The target is a DUF1330 domain-containing protein from Roseobacteraceae, or possibly one domain of it: MTAFVIFQEDIHDPIAFETYKNMSPASIKKYGGQFVVRGGQIDVLEGDFAHERVVVIAFPDRSAAHGWYNSVDYAEAKDLRKSISSGAAIVVATLS

Our starting binder is an antibody Fv: VH: QVQLQQPGADLVRPGVSVKLSCKASGYTLTNVWMNWVKQRPGQGLEWIGMISLRKGRPRLSQKFKDKATLTVDKSSSTAYMQLSSPTSEDSAVYYCARYHIDKHRFDYWGQGTLVTVSA VL: DIVLTQSPASLTVSLGQRATISCRASKSVKLGGLNFMEWYQQKPGQPPKLLIYRASNLASGIPARFSGSGSRTDFTLTINPVEADDVATYYCQQIGEYPYTFGGGTKLEIK

Computed backbone of the complex, before any changes:
């Protein structure tokens, strides 16, 4: 069943973050992932949502999402992202 | 359509702090950093620092850490740069330039504010 | 700080000729497969105008007679053919490492 990885990010170094954005697609594609949202405009409908950026990546299943996130293929990009940004990352399953 | 509005000129007495403004129009508070650039008359360009419009998080060049203070008013989408203790060396044009993380370039610049520090 | 050395400081060319401007960085500006070098045109009384981003990408609305090349520490802006509207000062800027520094500028004139 399709799973989504959702990032809610605050960026501390916007230009270094471009390096991360250039690095990450290869490993995502290798694990069958596809970007659904990659920093689109955020309209807050209710509540306090203060994060600067939302990314949503669709994976074939939860196993692929976890495999990607913990892979050596993503590790260098992941370390860079965490050093120049903060926020949350979650995996959400679709209905079945 | 994004536009960056800066006042054209500001005449400043020595030692009296001045606060320069850069108002962004448009609905793009996310993923946007406002940069400030100094240019003395007839000379090159010098990067001062940048600030996120949504978070108000500044990053300053070490050279300017005791001269410039960057702030933002989120409600008006306006970035500010305050120059402390101005001298004649601070007489320059000060540009703001918008960096959008997902567009990867500085393609929106303000017209600049000419600061003149009087004797 | 990364020092950018532009050459020449000034350049005079005839209409229709090729102009070539060099920018050399004291340290590589290539990170994660990207070259963080920008090129700007500036006319008197105007803000800088972006021509080339990440060394070789033409900015929106810029004529194809402008091009950028190079990698790591050595970068070139080429204008071919030069037109009268190209009279300006040209700057390189690195954005790979804080503080983001500019080259000293190259003044282009038509003879």
């Amino acid at each position: 069943m399709t799973a989504f990885v959702i990032f809610q990010e605050d960026i501390h170094d916007p230009i270094a973050f471009e390096t991360y954005k250039n690095m990450s697609p290869a490993s995502i594609k290798k694990y069958g992932g596809q970007f659904v949202v990659r920093g689109g405009q955020i309209d807050v409908l209710e509540g306090d949502f203060a994060h600067e950026r939302v990314v949503v990546i669709a994976f074939p299943d939860r196993s692929a999402a976890h495999g990607w996130y913990n892979s050596v293929d993503y590790a260098e990009a992941k370390d860079l992202r965490k050093s120049i940004s903060s926020g949350a990352a979650i995996v959400v399953a679709t209905l079945s | 359509q994004v536009q960056l509005q800066q006042p054209g000129a500001d005449l400043v007495r020595p030692g009296v702090s001045v606060k320069l403004s850069c108002k962004a129009s448009g609905y793009t508070l996310t993923n946007v950093w406002m940069n400030w650039v100094k240019q003395r008359p007839g000379q090159g360009l010098e990067w001062i620092g940048m600030i996120s419009l949504r978070k108000g998080r500044p990053r300053l060049s070490q050279k300017f850490k005791d001269k410039a203070t960057l702030t933002v008013d989120k409600s008006s989408s306006t970035a500010y740069m305050q120059l402390s203790s101005p001298t004649s060396e601070d007489s320059a044009v000060y540009y703001c330039a918008r960096y959008h993380i997902d567009k990867h370039r500085f393609d929106y610049w303000g017209q600049g504010t000419l600061v003149t520090v009087s004797a | 700080d990364i020092v950018l050395t532009q050459s020449p400081a000034s350049l005079t060319v005839s209409l229709g000729q090729r102009a070539t401007i060099s920018c050399r960085a004291s340290k590589s500006v290539k990170l994660g497969g990207l070259n963080f070098m920008e090129w700007y045109q500036q006319k008197p009384g105007q803000p800088p105008k972006l021509l080339i981003y990440r060394a070789s990408n033409l900015a929106s609305g810029i004529p194809a007679r402008f091009s950028g090349s190079g990698s790591r520490t050595d970068f070139t802006l080429t204008i071919n053919p030069v037109e009268a509207d190209d009279v300006a000062t040209y700057y390189c800027q690195q954005i790979g490492e804080y503080p983001y520094t500019f080259g000293g500028g190259t003044k282009l004139e038509i003879k």

Binder residues carry HC or LC, for heavy or light chain, and are numbered sequentially along each chain. Residues without a prefix belong to the target.

The site has a helical part, including Pro14, Ile15, Glu18, Thr19, Lys21 and Asn22. Alongside it are strand residues such as Ile11, Glu52 and Arg53, and loops carrying His12, Gly39 and Phe49 to His51. Nothing here comes from an assay: every structure and every effect on binding is a model's prediction. At the outset, the model cannot place the Fv on the target reliably.

We begin in CDR-H3 with HC p.His104Gly, and computed binding goes up. The Fv now has a defined position, in which HC Gly104 only grazes Glu18. So faint a contact explains little, but removing the histidine ring may make room or let the loop bend differently. This mutant becomes the current lead.

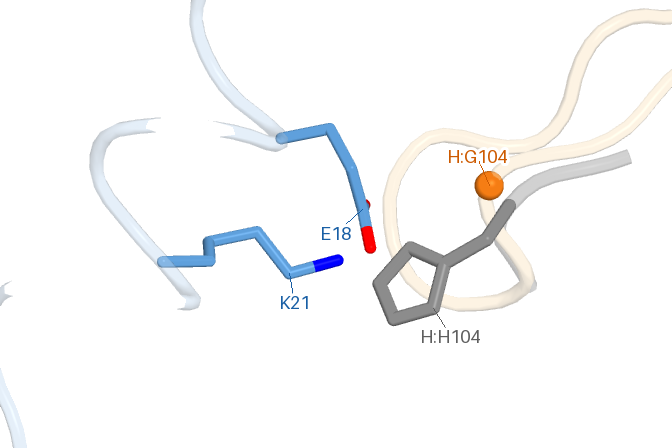
HC p.His104Gly near Glu18 and Lys21, with the old side chain gray, the new one orange and target residues blue. Throughout, dashed lines are the polar contacts of just the one model drawn; the text follows the consensus of the predictions, so the two can differ.

LC p.Gly32Gln, in CDR-L1, is predicted to strengthen binding. The glycine only brushes Thr19 and Asn22, whereas the glutamine lies against Thr19 and Met23 and forms a backbone hydrogen bond with Asn22. The longer side chain probably covers helical surface that glycine leaves bare. We carry it forward.

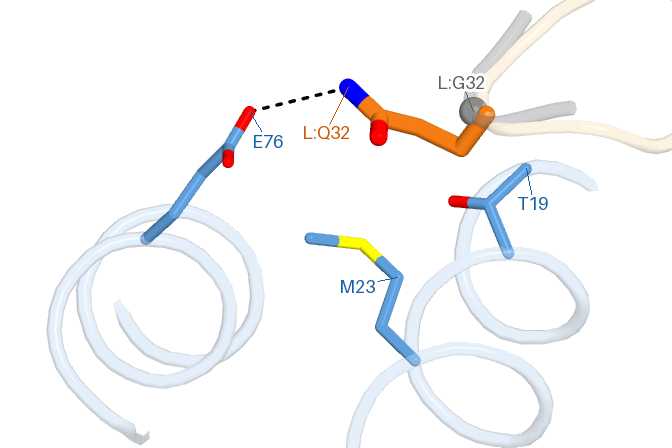
LC p.Gly32Gln with Thr19, Met23 and Glu76.

Next is HC p.Ile101Val, in CDR-H3, which is predicted to be neutral. One carbon shorter, valine loses Pro14 but keeps the contact with Ile11 and the backbone hydrogen bond to Lys21. Either branched hydrophobic residue seems to serve, and the current lead stays.

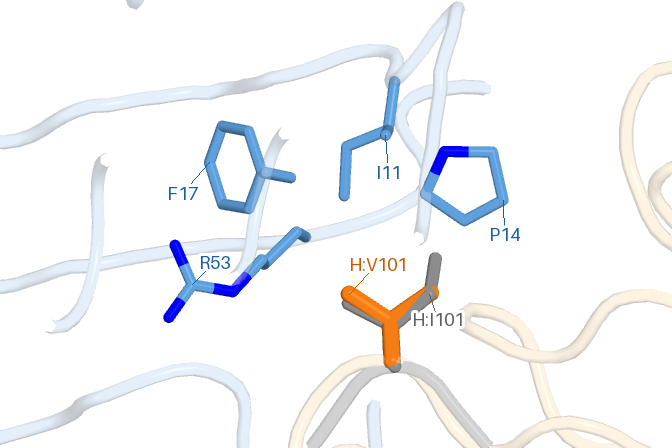
HC p.Ile101Val with Ile11, Pro14, Phe17 and Arg53.

With HC p.Asn31Gly/p.Ile101Val, computed binding is again about level. In CDR-H1, HC Asn31 only skims Gly40 and Glu52, so glycine has little to lose. The valine reproduces the isoleucine's contacts, this time including Pro14. Neither substitution is kept.

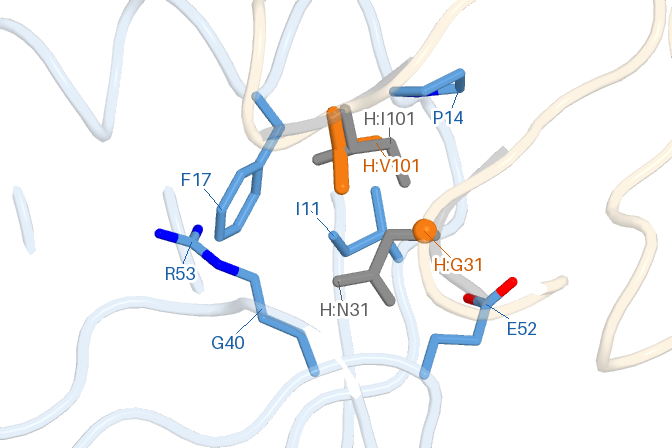
HC p.Asn31Gly/p.Ile101Val with Ile11, Pro14, Phe17, Gly40, Glu52 and Arg53.

Staying in CDR-H1, HC p.Trp33Ser is predicted to be severely deleterious. The tryptophan rests against His12 and Pro14, and with serine the model no longer finds a reliable arrangement for the complex. A broad aromatic face suits histidine and proline rings, and this one probably anchors the interface. The tryptophan stays.

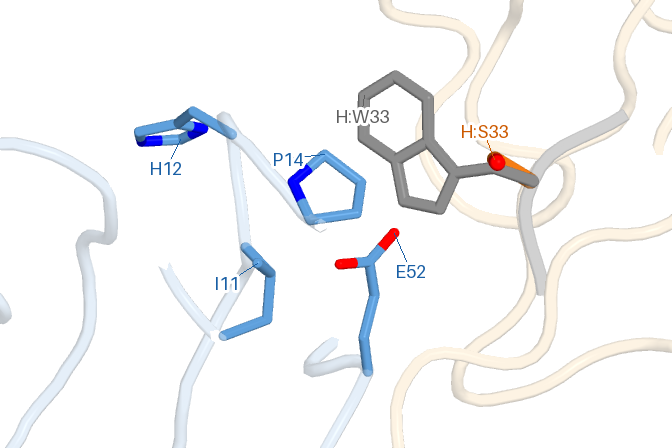
HC p.Trp33Ser with Ile11, His12, Pro14 and Glu52.

HC p.Leu29Trp, in the same loop, leaves computed binding essentially unchanged. The leucine is just within reach of Gln41, and the tryptophan makes no consistent contact with the target. The extra bulk apparently has nothing to engage, so we leave it behind.

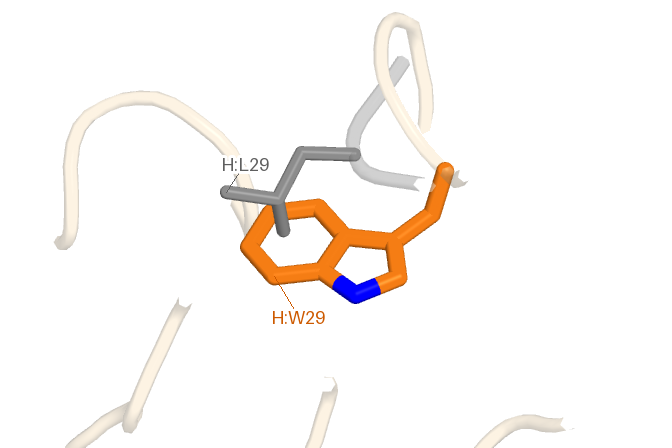
HC p.Leu29Trp, with no target residue close enough to draw.

Now we change CDR-H1 and CDR-L1 together: HC p.Thr30Arg/LC p.Leu34Val/p.Phe36Tyr is predicted to be neutral. Where threonine only grazes Gln41, HC Arg30 reaches Ile42, Phe49 and Glu52 and hydrogen-bonds to the backbone of Phe49 and His51. LC Tyr36 bonds to Glu18 and Asn22, but gives up the phenylalanine's contacts with Ile15 and Thr19.

Meanwhile LC Val34 keeps only a trace of the leucine's hold on Glu18, Thr19 and Asn22, and HC Arg54 and HC Arg59 lose bonds to the target backbone. Gains and losses appear to cancel, and the current lead stands.

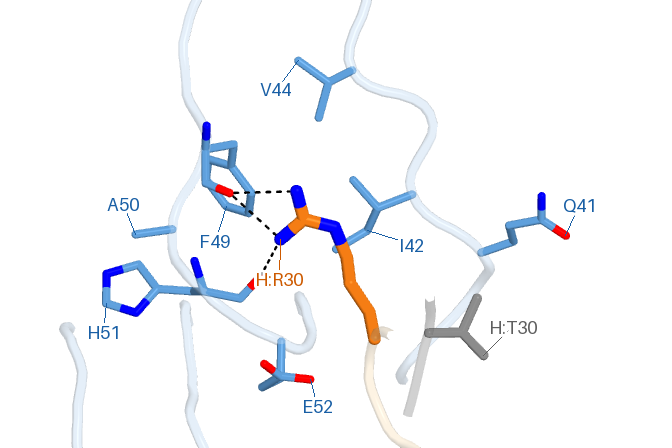
HC p.Thr30Arg with Gln41, Ile42, Val44, Phe49, Ala50, His51 and Glu52.

The pair HC p.Thr30Arg/LC p.Leu34Val is disfavored by the calculation. The arginine makes the same backbone bonds, HC Arg54 and HC Arg59 again lose theirs, and the valine meets only Asn22. This mutant differs from the last only in lacking LC Tyr36, so the tyrosine seems to compensate in this setting. We cannot say which substitution causes the decline, and we keep neither.

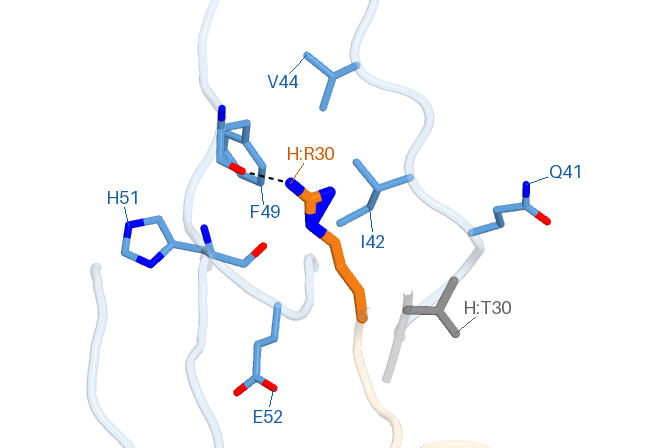
HC p.Thr30Arg with Gln41, Ile42, Val44, Phe49, His51 and Glu52.

LC p.Phe36Tyr/p.Tyr100Leu is expected to be a stronger binder. LC Tyr36 retains only Glu18 of the phenylalanine's partners, while LC Leu100, in CDR-L3, takes over the old tyrosine's contact with Ile15. HC Met50 and LC Tyr98 now meet Ile15 too, suggesting that the smaller leucine lets its neighbors close around that hydrophobic side chain. Both substitutions enter the current lead, though this mutant cannot separate their effects.

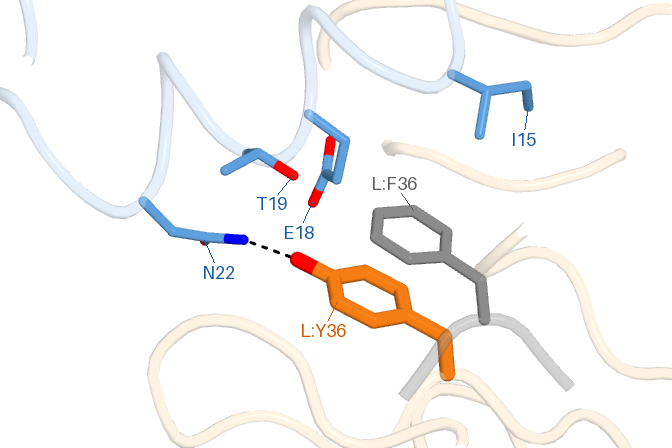
LC p.Phe36Tyr with Ile15, Glu18, Thr19 and Asn22.

Back in CDR-H3, HC p.Asp102Tyr is predicted to weaken binding. The aspartate forms a salt bridge with Arg53 and sits against Gly39. Tyrosine loses both and preserves only the backbone hydrogen bond to Lys21. A compact negative side chain seems the better match here, and the aspartate remains.

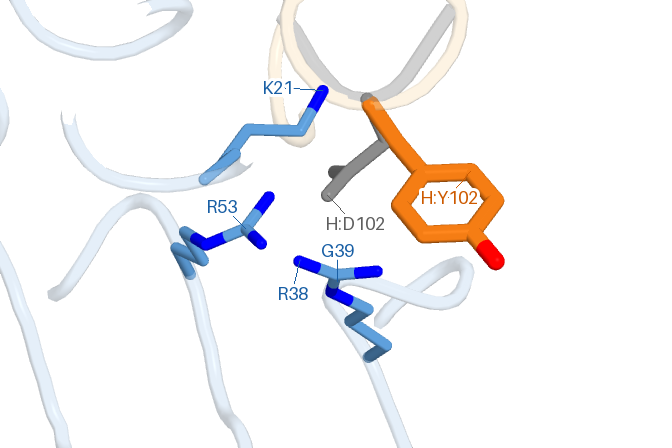
HC p.Asp102Tyr with Lys21, Arg38, Gly39 and Arg53.

With LC p.Leu100Ser, computed binding goes down. Serine makes no lasting contact with Ile15, and HC Met50 loses that residue as well. A short polar side chain presumably leaves the hydrophobic cluster incomplete, so leucine stays.

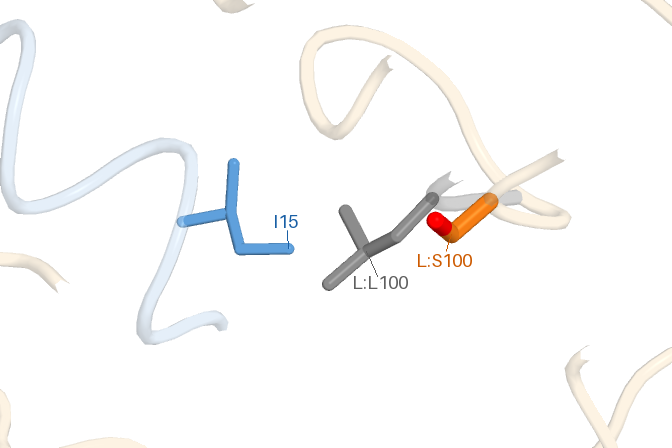
LC p.Leu100Ser with Ile15.

HC p.Tyr99Leu/LC p.Leu100Asn is expected to be a weaker binder. In CDR-H3, HC Tyr99 spans Pro14 and Ile15, but leucine reaches only Pro14. LC Asn100, similar to leucine in size but polar, hardly meets Ile15. Both substitutions uncover the same residue, so either could be responsible, and both are dropped.

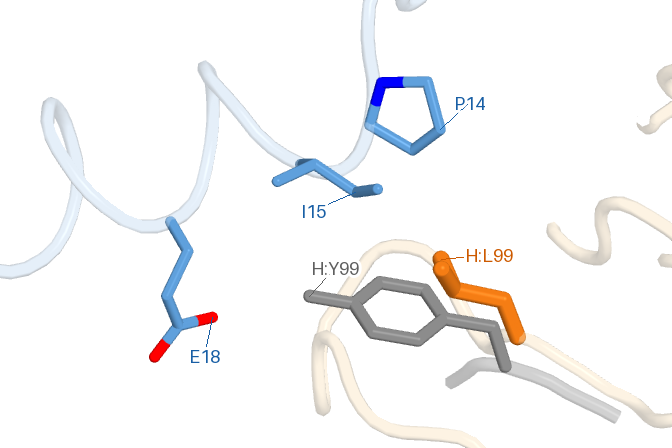
HC p.Tyr99Leu with Pro14, Ile15 and Glu18.

The reversion LC p.Tyr36Phe is predicted to be neutral. Either ring lies against Glu18, so the hydroxyl appears dispensable in this background. That points to LC Leu100 as the main source of the gain when it arrived with the tyrosine. The current lead keeps LC Tyr36.

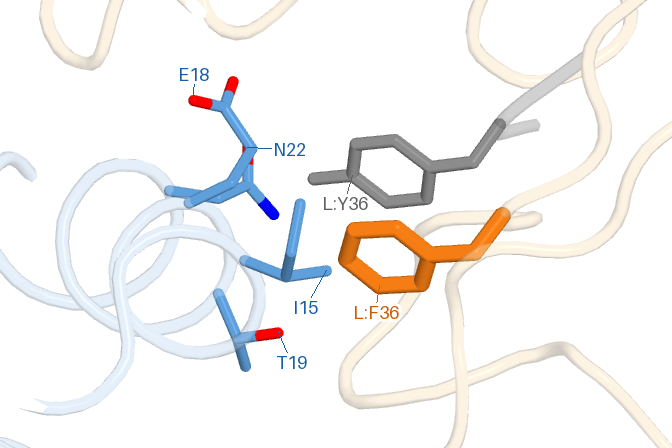
LC p.Tyr36Phe with Ile15, Glu18, Thr19 and Asn22.

HC p.Ile101Val/LC p.Ile95Leu is favored by the calculation. The valine keeps Ile11 and the backbone bond to Lys21, and adds Phe17. In CDR-L3, LC Leu95 settles against Ile15, which the isoleucine only brushes, perhaps because leucine branches farther from the backbone. The valine's earlier neutrality makes leucine the likelier contributor, but the background has changed and leucine is not tested alone. Both go forward.

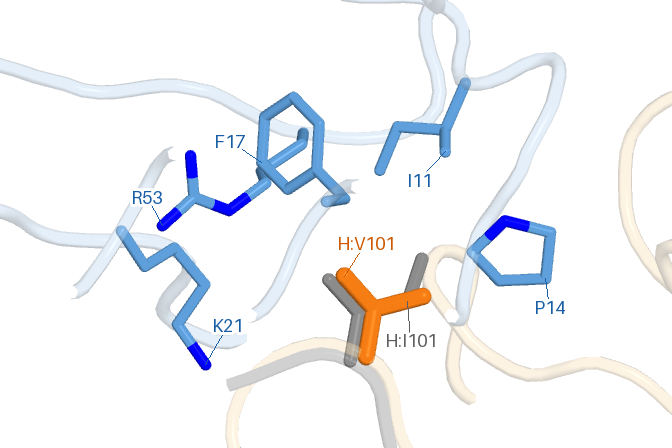
HC p.Ile101Val with Ile11, Pro14, Phe17, Lys21 and Arg53.

HC p.Thr30Arg/p.Met34Ile/p.Ser52Asn is predicted to be beneficial. In the current lead, HC Thr30 touches Glu52 and bonds to its backbone. Arginine forms a salt bridge with Glu52, lies along Ile42 and bonds to the backbone of Phe49 and His51. Beside it, HC Asn31 trades a bond to Gly39 for backbone bonds with Glu52.

HC position 34 has no consistent target contact with either residue, and HC position 52, in CDR-H2, stays marginal to Glu52. The salt bridge, absent from the earlier arginine mutants, is a plausible explanation, but the other substitutions could be shaping the loops. All three join the current lead.

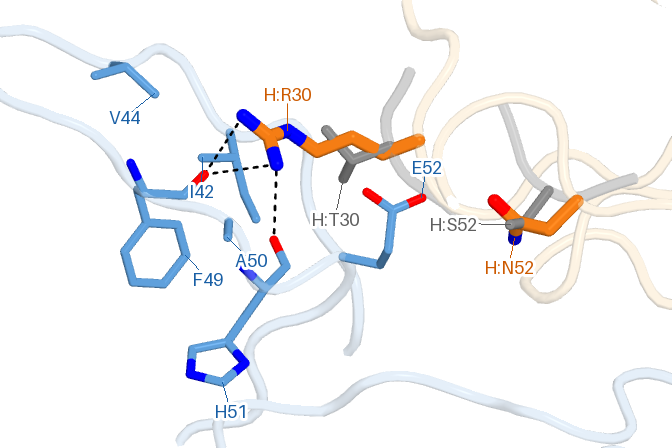
HC p.Thr30Arg/p.Ser52Asn with Ile42, Val44, Phe49, Ala50, His51 and Glu52.

LC p.Leu34Val makes no clear difference to computed binding. Valine loses Glu18 and only skims Asn22, but HC Tyr99 gains a hydrogen bond to Glu18, and LC Tyr36 gains one to Asn22. The neighbors may be making up for the shorter side chain. The leucine stays.

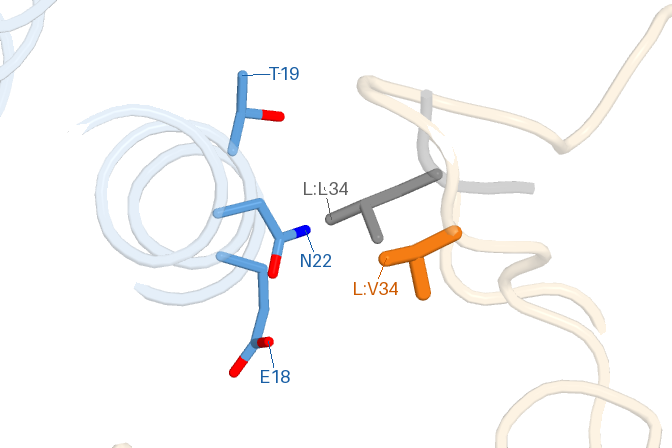
LC p.Leu34Val with Glu18, Thr19 and Asn22.

The best design overall therefore carries HC p.Thr30Arg/p.Met34Ile/p.Ser52Asn/p.Ile101Val/p.His104Gly and LC p.Gly32Gln/p.Phe36Tyr/p.Ile95Leu/p.Tyr100Leu. It is expected to be a much stronger binder than the start, and the model is confident of its interface.

Its sequence is: VH: QVQLQQPGADLVRPGVSVKLSCKASGYTLRNVWINWVKQRPGQGLEWIGMINLRKGRPRLSQKFKDKATLTVDKSSSTAYMQLSSPTSEDSAVYYCARYHVDKGRFDYWGQGTLVTVSA VL: DIVLTQSPASLTVSLGQRATISCRASKSVKLQGLNYMEWYQQKPGQPPKLLIYRASNLASGIPARFSGSGSRTDFTLTINPVEADDVATYYCQQLGEYPLTFGGGTKLEIK

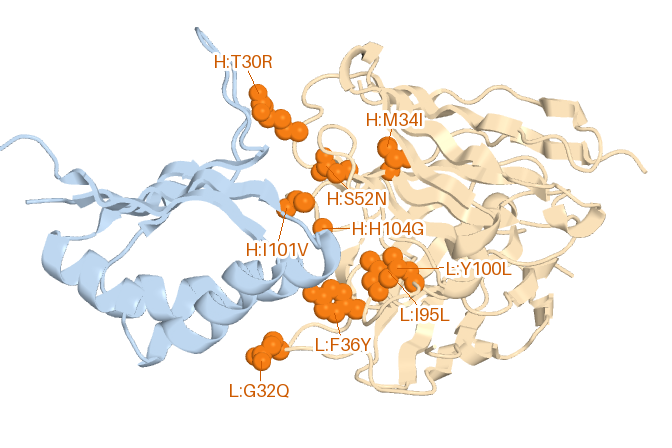
The final complex, with the target pale blue, the binder pale orange and side chains that differ from the start as orange spheres.

So what does this target want? The predictions favor hydrophobic cover over Pro14 and Ile15. HC Trp33 supplies a large aromatic face against His12 and Pro14, while HC Met50, HC Tyr99, LC Leu95, LC Tyr98 and LC Leu100 gather around Ile15. Either valine or isoleucine suits HC position 101, next to Ile11.

Around that center, they favor complementary charges: HC Asp102 for Arg53 and, with less direct evidence, HC Arg30 for Glu52. The final model also pairs HC Lys55 with Asp10, HC Arg59 with Asp13 and LC Arg54 with Glu18, though no mutant tests these. Along the helix, the calculation prefers glutamine to glycine at LC position 32 and glycine to histidine at HC position 104, and it accepts either phenylalanine or tyrosine at LC position 36.

The predictions argue against shrinking HC Trp33, putting a small polar residue at LC position 100, or trading the charge of HC Asp102 for an aromatic ring. Added bulk that does not reach the target, as at HC position 29, brings no computed gain.